Client: The target is an HPt domain-containing protein from Novosphingobium lindaniclasticum: MVTEARDPFAAVRARFVDRLIDDRATLAKEDALSNDAAKVTAHRLAGLAGTLGYTEVSLAAKALEALLMDKGSVTPEAGEARDLLLEQIDLLLSQ

The starting nanobody, numbered sequentially along the chain, is: DVQLQASGGGSVQAGGSLRLSCVASQNITDKNLMGWYRQVPGSQRERVALIYDGETGYAGSVEGRFTISRDNAKNSIYLQMNNLKPEDSAVYYCRALIGSVYWGQGTQVTVSS

This is the structural model for those sequences.
């Protein structure tokens, strides 16, 4: 078990995790990929998660963002990337 | 496109104080994760302090001596550095997550014995 004395950025990380629940809800909506909400959320998550050391969430968010930017429209690949991101978020939240 | 302008560096004797400022070219809010990093030539850039949504964090080497703060009305964050030590000498960079990640150009801090 890690004490707060060993993680000097724990409060900032905890605040990020608190907000992650809302981001998950946004990404999980049936029409998320057909509007800007998923793109904006993926972009923000890639930066925040990467900064705070949640590498798998960050990489999954970057992959989704890239697919939404490159294709210009919803594709099966973007759907798969969104599902992977949701999976990584769920793993993080279960800790 | 966001630009970050860091300032406030300089030379100071050990035990002294400096206050760094970083001004963003866009409006910032508490939801924008921002921070200060420092780098000595030949080493990796290290995280010094973060501020996000009312919470702060500090590297162990500076805790109790440095204070990060935010003034959203001035689009700025600050780093108050007290009881400076020679090992605090570095180029200090501000970093902001405002949609994307942005870095300031850096400001040199030199602490002499």
């Amino acid at each position: 078990m890690v004490t707060e004395a060993r993680d000097p950025f724990a409060a900032v990380r905890a605040r990020f995790v608190d907000r992650l629940i809302d981001d998950r809800a946004t990404l999980a909506k049936e029409d998320a990929l057909s509007n800007d909400a998923a793109k904006v959320t993926a972009h923000r998550l890639a930066g925040l998660a990467g900064t705070l050391g949640y590498t798998e969430v960050s990489l999954a968010a970057k992959a989704l963002e890239a697919l939404l930017m490159d294709k210009g429209s919803v594709t099966p690949e973007a759907g798969e990337a969104r599902d992977l991101l949701l999976e990584q978020i769920d793993l993080l939240l279960s800790q | 496109d966001v630009q970050l302008q860091a300032s406030g560096g300089g030379s100071v004797q050990a035990g002294g104080s400096l206050r760094l400022s970083c001004v963003a070219s866009q409006n910032i809010t508490d939801k924008n994760l921002m921070g200060w990093y420092r780098q000595v030539p030949g080493s990796q850039r290290e995280r010094v302090a973060l501020i996000y949504d009312g919470e702060t964090g500090y590297a162990g080497s500076v805790e109790g001596r440095f204070t990060i703060s935010r003034d959203n009305a001035k689009n700025s964050i600050y780093l108050q550095m007290n009881n400076l030590k020679p090992e605090d000498s570095a180029v200090y960079y501000c970093r902001a997550l405002i949609g994307s990640v942005y870095w300031g150009q850096g400001t040199q801090v030199t602490v002499s014995s």

Consultant: Every structure and outcome here is computed, a prediction of binding rather than a measurement.

Client: The first round is R95Y, in the binder's CDR3. R95 lies against the target's T51 and hydrogen-bonds to it. What happens?

Consultant: The modelled interface improves greatly, and this becomes the working design. Y95 keeps both interactions with T51. Elsewhere, the binder's D53 gains a salt bridge to the target's R19, while its Y52 loses a hydrogen bond to R19 and its R47 stops resting on T51. A neutral ring may suit this arginine-rich target better than another positive charge.

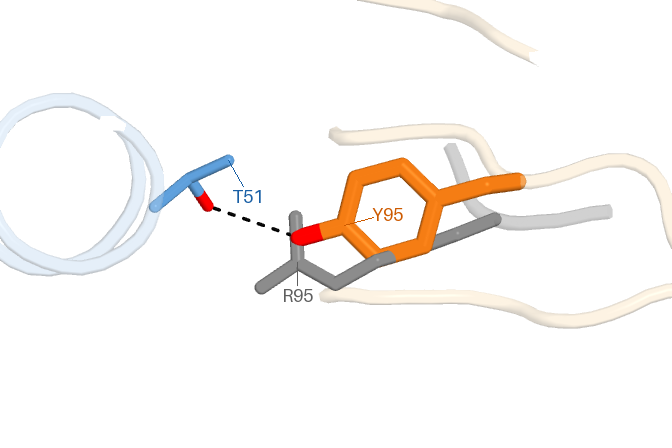
R95Y beside target T51, with the old side chain gray, the new one orange and target residues blue. The close-ups each come from a single predicted structure, whose polar contacts are dashed; some don't hold up in repeat predictions, and the text doesn't count them.

Client: What about Y52R in CDR2? The tyrosine nestles among the target's V12, R15, F16 and L48.

Consultant: It is predicted to impair binding severely. No reliable pose emerges, so there are no new contacts to describe. Arginine probably fits poorly because it brings positive charge into a largely hydrophobic patch bordered by R15.

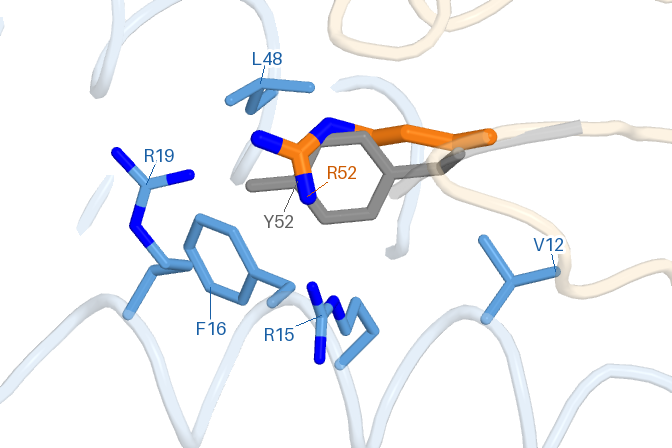
Y52R with target V12, R15, F16, R19 and L48.

Client: L50, also in CDR2, rests on the target's F9 and V12. How does L50F fare?

Consultant: It underperforms badly in silico, and the binder's placement becomes uncertain. Phenylalanine is still hydrophobic, so the likely trouble is size or shape: a rigid ring may not fit where leucine does.

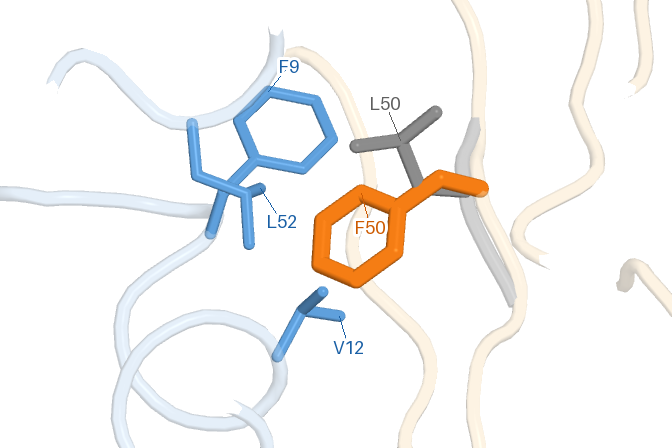
L50F overlaid on the working design's pose, with target F9, V12 and L52.

Client: Now K31R/E55D. In CDR1, K31 touches the target's similarly charged R19. In CDR2, E55 lies along the target's A11, V12 and R15 and forms a salt bridge with R15.

Consultant: The pair is predicted to diminish binding. R31 still puts positive charge against R19. D55 keeps the salt bridge and the A11 contact but no longer lies along V12 and R15, and the binder's D53 loses polar links to R15. The shorter acid may cover too little of the helix, though neither edit can be blamed individually.

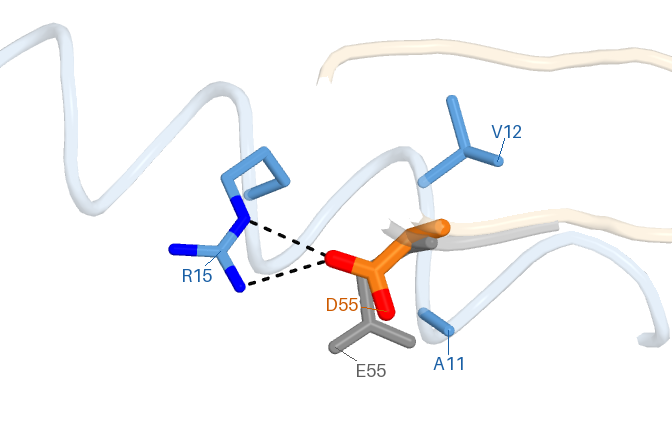
E55D with target A11, V12 and R15.

Client: L97 in CDR3 sits against the target's G47 and L48. What does L97Y do?

Consultant: It is predicted to destabilize the complex substantially. Y97 retains those contacts, reaches the target's R44 and hydrogen-bonds to the backbone of H43. The added contacts don't explain the loss, but a ring may sit less comfortably than leucine against the helix at G47.

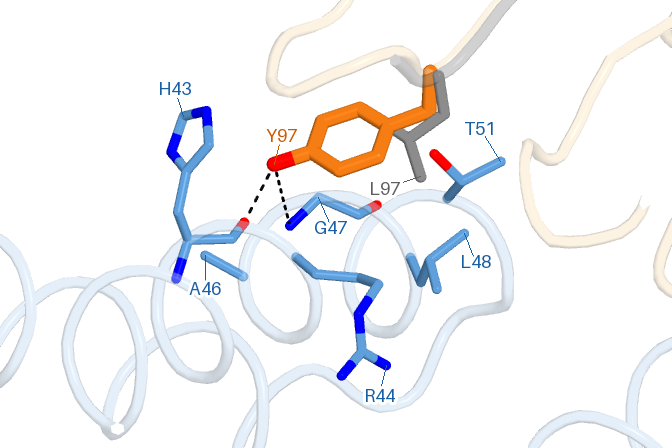
L97Y with target H43, R44, A46, G47, L48 and T51.

Client: And L50W/E55W? That replaces the leucine on the target's F9 and V12, and the glutamate spanning A11, V12 and R15.

Consultant: The modelled interface deteriorates sharply, with no dependable pose. Crowding at position 50 would agree with L50F, and W55 cannot form a salt bridge with R15. Either edit, or both, could be responsible.

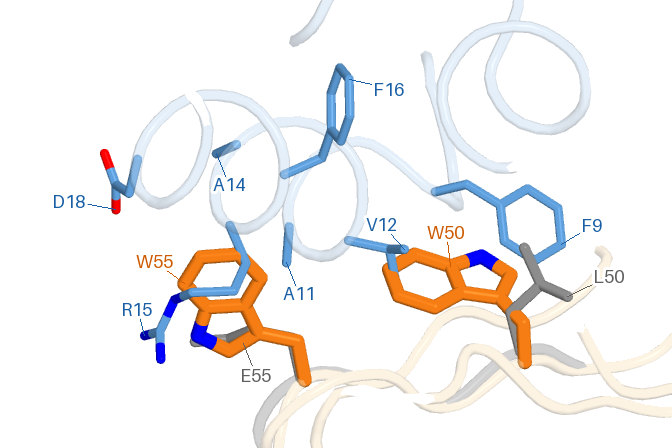
L50W/E55W overlaid on the working design's pose, with target F9, A11, V12, A14, R15, F16 and D18.

Client: S100 in CDR3 hydrogen-bonds to the target's H43. What is the outcome of S100D?

Consultant: It outperforms the working design in silico and takes its place. D100 only grazes H43 in this model, and the binder's D53 loses a salt bridge with the target's R15, so the contacts don't account for the gain. Negative charge may be welcome near H43 and the neighboring R44.

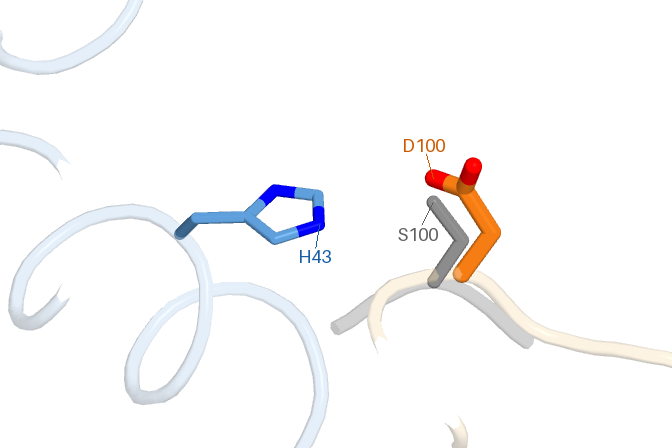
S100D beside target H43.

Client: Next is K31G/A59M. K31 still leans on the target's R19, while A59 in CDR2 just brushes the target's F9.

Consultant: Together they are predicted to boost binding, and both join the working design. G31 makes no consistent contact with the target, and M59 lightly touches P8 and F9. Removing a positive charge beside R19 is a plausible reason, but the methionine could contribute too, and neither edit appears alone.

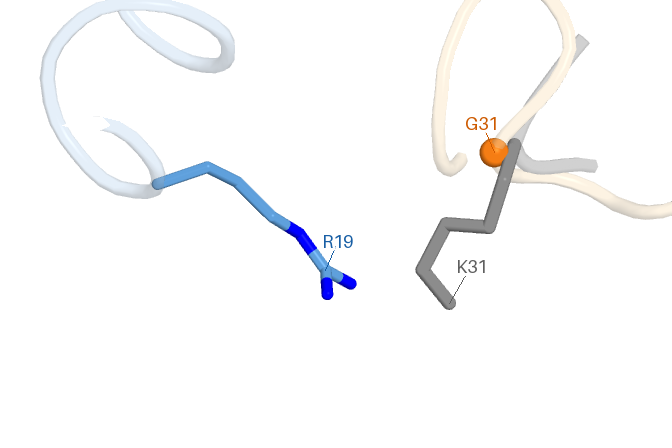
K31G beside target R19.

Client: G57 in CDR2 makes only glancing contact with the target's P8, F9 and V12. How about G57N?

Consultant: This is predicted to impair binding heavily. N57 presses against P8, F9, A11 and V12 and hydrogen-bonds to the backbone of P8, A11 and V12. That looks attractive, yet making room for a side chain may disturb the binder's approach or a backbone shape that glycine allows.

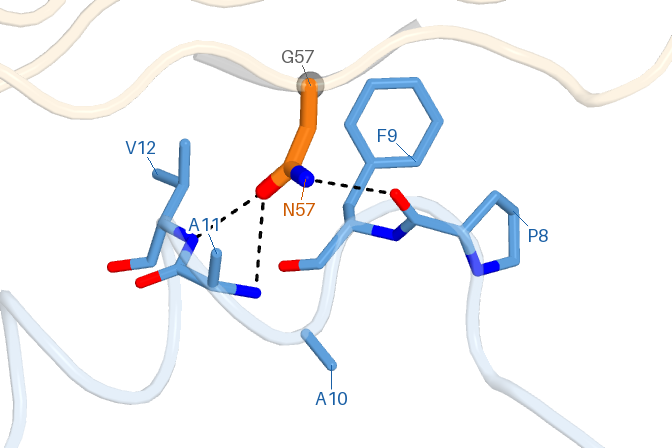
G57N with target P8, F9, A10, A11 and V12.

Client: What of D53E/D100T? In the working design, D53 in CDR2 touches the target's R15 and forms a salt bridge with R19, and D100 now hydrogen-bonds to the target's H43.

Consultant: The combination underperforms in silico. E53 stays against R15 but lacks the bridge to R19, and T100 hardly reaches H43. Either lost polar interaction could matter, and this round alone cannot separate them.

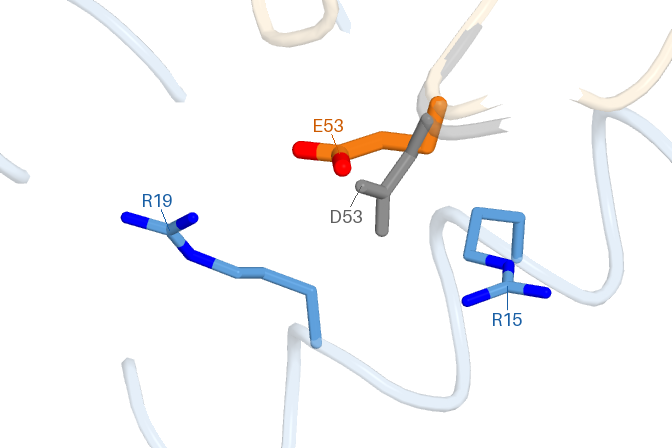
D53E with target R15 and R19.

Client: Y58 in CDR2 skims the target's P8 and F9. What does Y58F give?

Consultant: Predicted binding is essentially unchanged, so the working design keeps Y58. F58 skims the same residues, which suggests the hydroxyl contributes little to the interface.

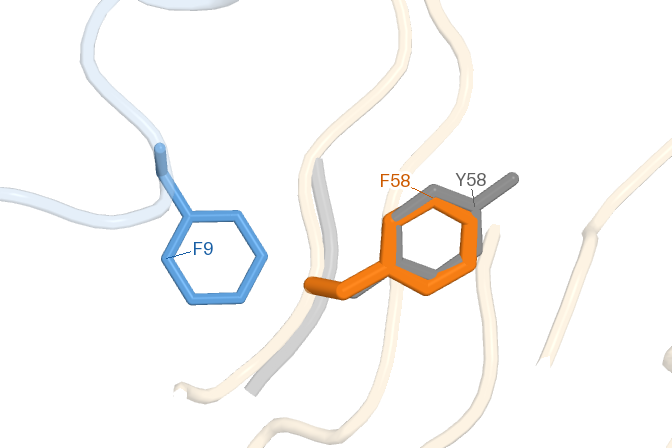
Y58F beside target F9.

Client: Back to G57 and its light touch on the target's P8, F9 and V12. How does G57Q do?

Consultant: The modelled interface deteriorates markedly. Q57 settles against F9, A11 and V12, while the binder's E55 loses contact with A11. As with asparagine, the side chain may take up space needed for a close approach.

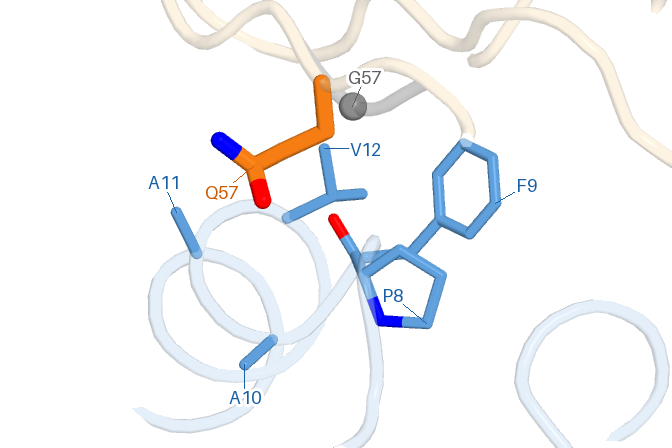
G57Q with target P8, F9, A10, A11 and V12.

Client: And G57W, putting a large aromatic at that same spot by P8, F9 and V12?

Consultant: It is predicted to destabilize the complex greatly. W57 rests on P8 and the pose shifts. The binder's L33 leaves the target's T51 and L52 for V12, its L97 picks up T51, and its R47 moves away from the target's R13 and onto P8. With amides and an aromatic all faring poorly, glycine's small size or flexibility seems to be what counts.

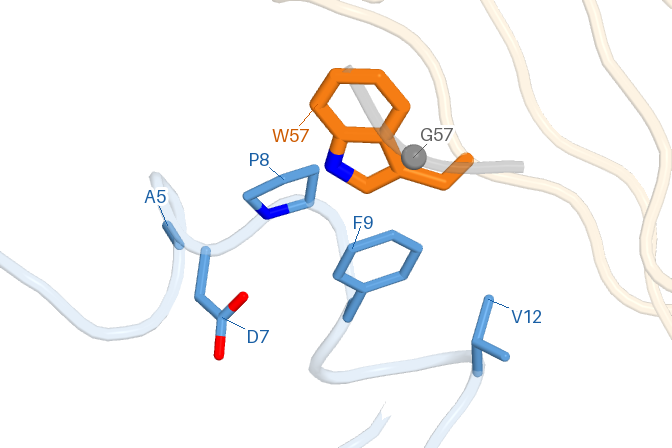
G57W with target A5, D7, P8, F9 and V12.

Client: What about Y52W, replacing the ring that sits among the target's V12, R15, F16 and L48?

Consultant: It is predicted to diminish binding, though less drastically than Y52R. W52 keeps R15, F16 and L48 and reaches R19, but both it and the binder's L50 lose contact with V12. The site seems to prefer an aromatic, with tyrosine's size fitting better.

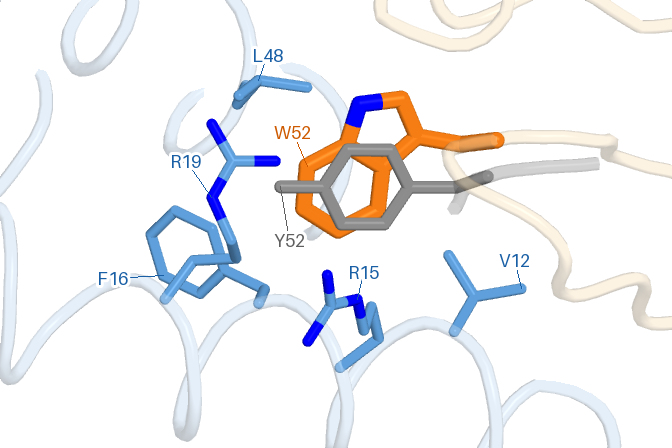
Y52W with target V12, R15, F16, R19 and L48.

Client: D100G removes the side chain that hydrogen-bonds to the target's H43. What follows?

Consultant: It underperforms in silico. G100 scarcely touches H43, although the binder's R47 regains contact with the target's T51. Serine could also hydrogen-bond here and still trails aspartate, so the negative charge may matter beyond the bond itself.

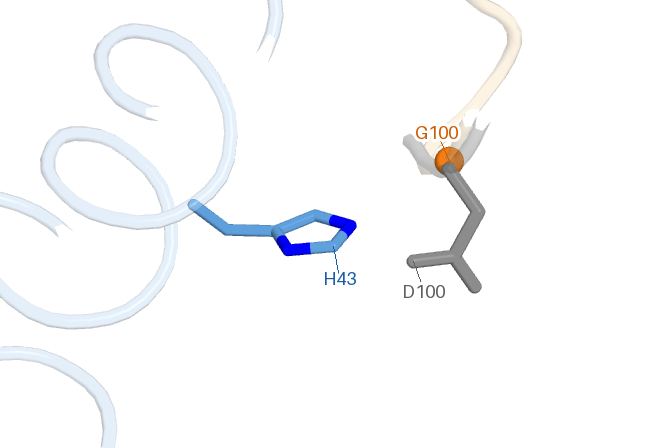
D100G beside target H43.

Client: Next door in CDR3, G99 hydrogen-bonds through its backbone to the target's H43. How does G99H fare?

Consultant: The modelled interface deteriorates. H99 preserves the backbone bond but adds no contact, and farther away the binder's E55 loses its salt bridge with the target's R15. Glycine may let this loop turn more easily.

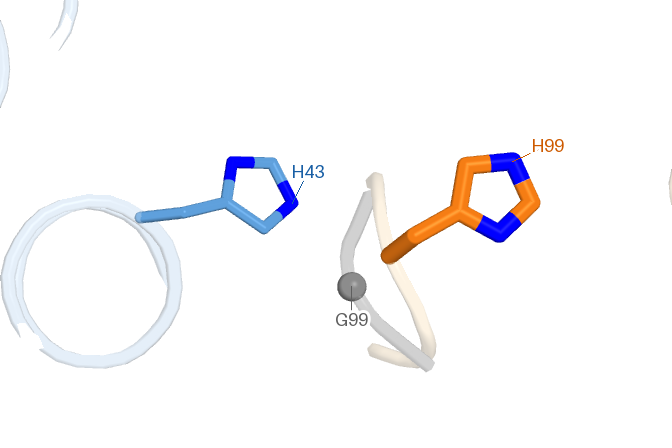
G99H beside target H43.

Client: What does D53E do by itself? D53 touches the target's R15 and pairs with R19.

Consultant: It performs about the same in silico, and D53 stays. E53 lies against R15 and forms salt bridges with both R15 and R19, without a clear benefit. Either acid seems acceptable, which points to D100T as the likelier cause of the loss in D53E/D100T.

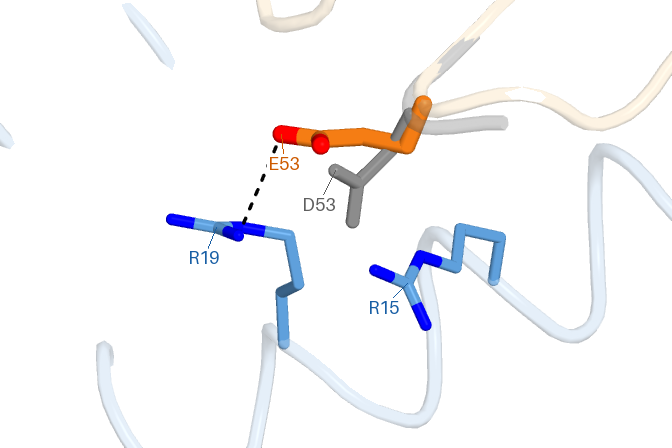
D53E with target R15 and R19.

Client: L97 is still on the target's G47 and L48. What happens with L97F?

Consultant: It is predicted to impair binding severely. F97 touches R44 as well as G47 and L48, while the binder's Y52 loses contact with L48. Since tyrosine suffers similarly, the ring's bulk is a likelier problem than the hydroxyl.

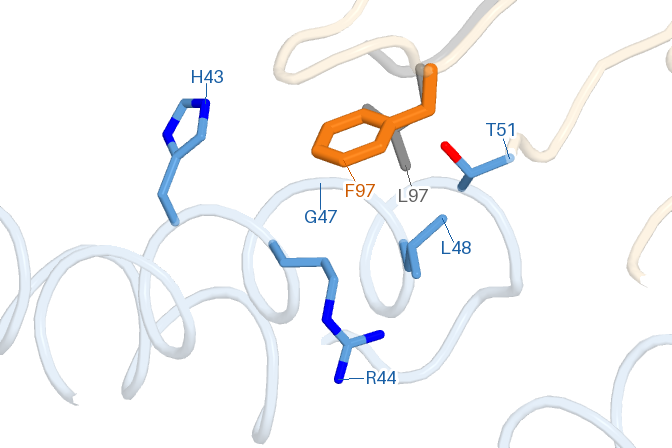
L97F with target H43, R44, G47, L48 and T51.

Client: And G99Q, at the glycine whose backbone bonds to the target's H43?

Consultant: It is predicted to destabilize the complex. Q99 makes the same backbone bond, so the contacts offer no explanation. Together with G99H, it suggests that the loop's shape favors glycine.

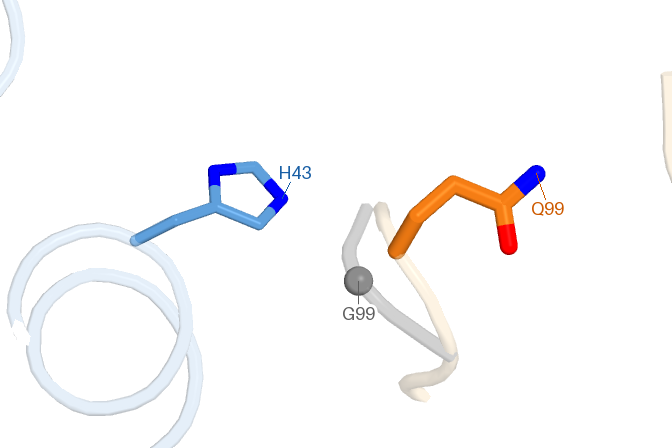
G99Q beside target H43.

Client: Which design comes out best overall?

Consultant: The working design carrying K31G/A59M/R95Y/S100D. It far outperforms the starting nanobody in silico, and its interface is modelled with confidence. Its sequence is: DVQLQASGGGSVQAGGSLRLSCVASQNITDGNLMGWYRQVPGSQRERVALIYDGETGYMGSVEGRFTISRDNAKNSIYLQMNNLKPEDSAVYYCYALIGDVYWGQGTQVTVSS

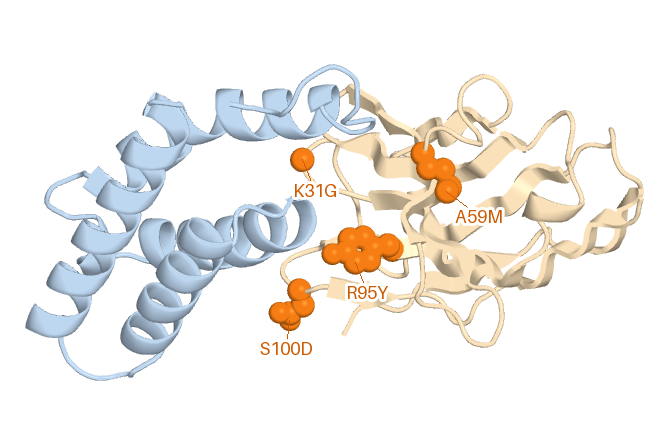
The whole final complex, with the target pale blue, the binder pale orange and side chains that differ from the start as orange spheres.

Client: So what does this target want from a binder?

Consultant: The predictions favor a closely fitted hydrophobic center with acidic residues around it. In the center, the binder's L50 covers the target's F9 and V12, Y52 sits among V12, R15, F16 and L48, and L97 meets G47 and L48. The binder's L33, never edited, covers L48, T51 and L52. At the target's T51, Y95 is strongly preferred to arginine, and the framework's R47 hydrogen-bonds to the target backbone.

Around that center, the predictions favor either acid at binder position 53 facing the target's R15 and R19, and aspartate at 100 by H43. Glutamate at 55 and the G31/M59 pair are also favored, though the evidence comes only from combined edits. Position 58 accepts tyrosine or phenylalanine.

They argue against rings at binder positions 50 and 97, arginine or tryptophan at 52, and replacing the glycines at 57 and 99. Extra contacts repeatedly accompany weaker predicted binding here, so a side chain's fit appears to matter more than how much of the target it touches.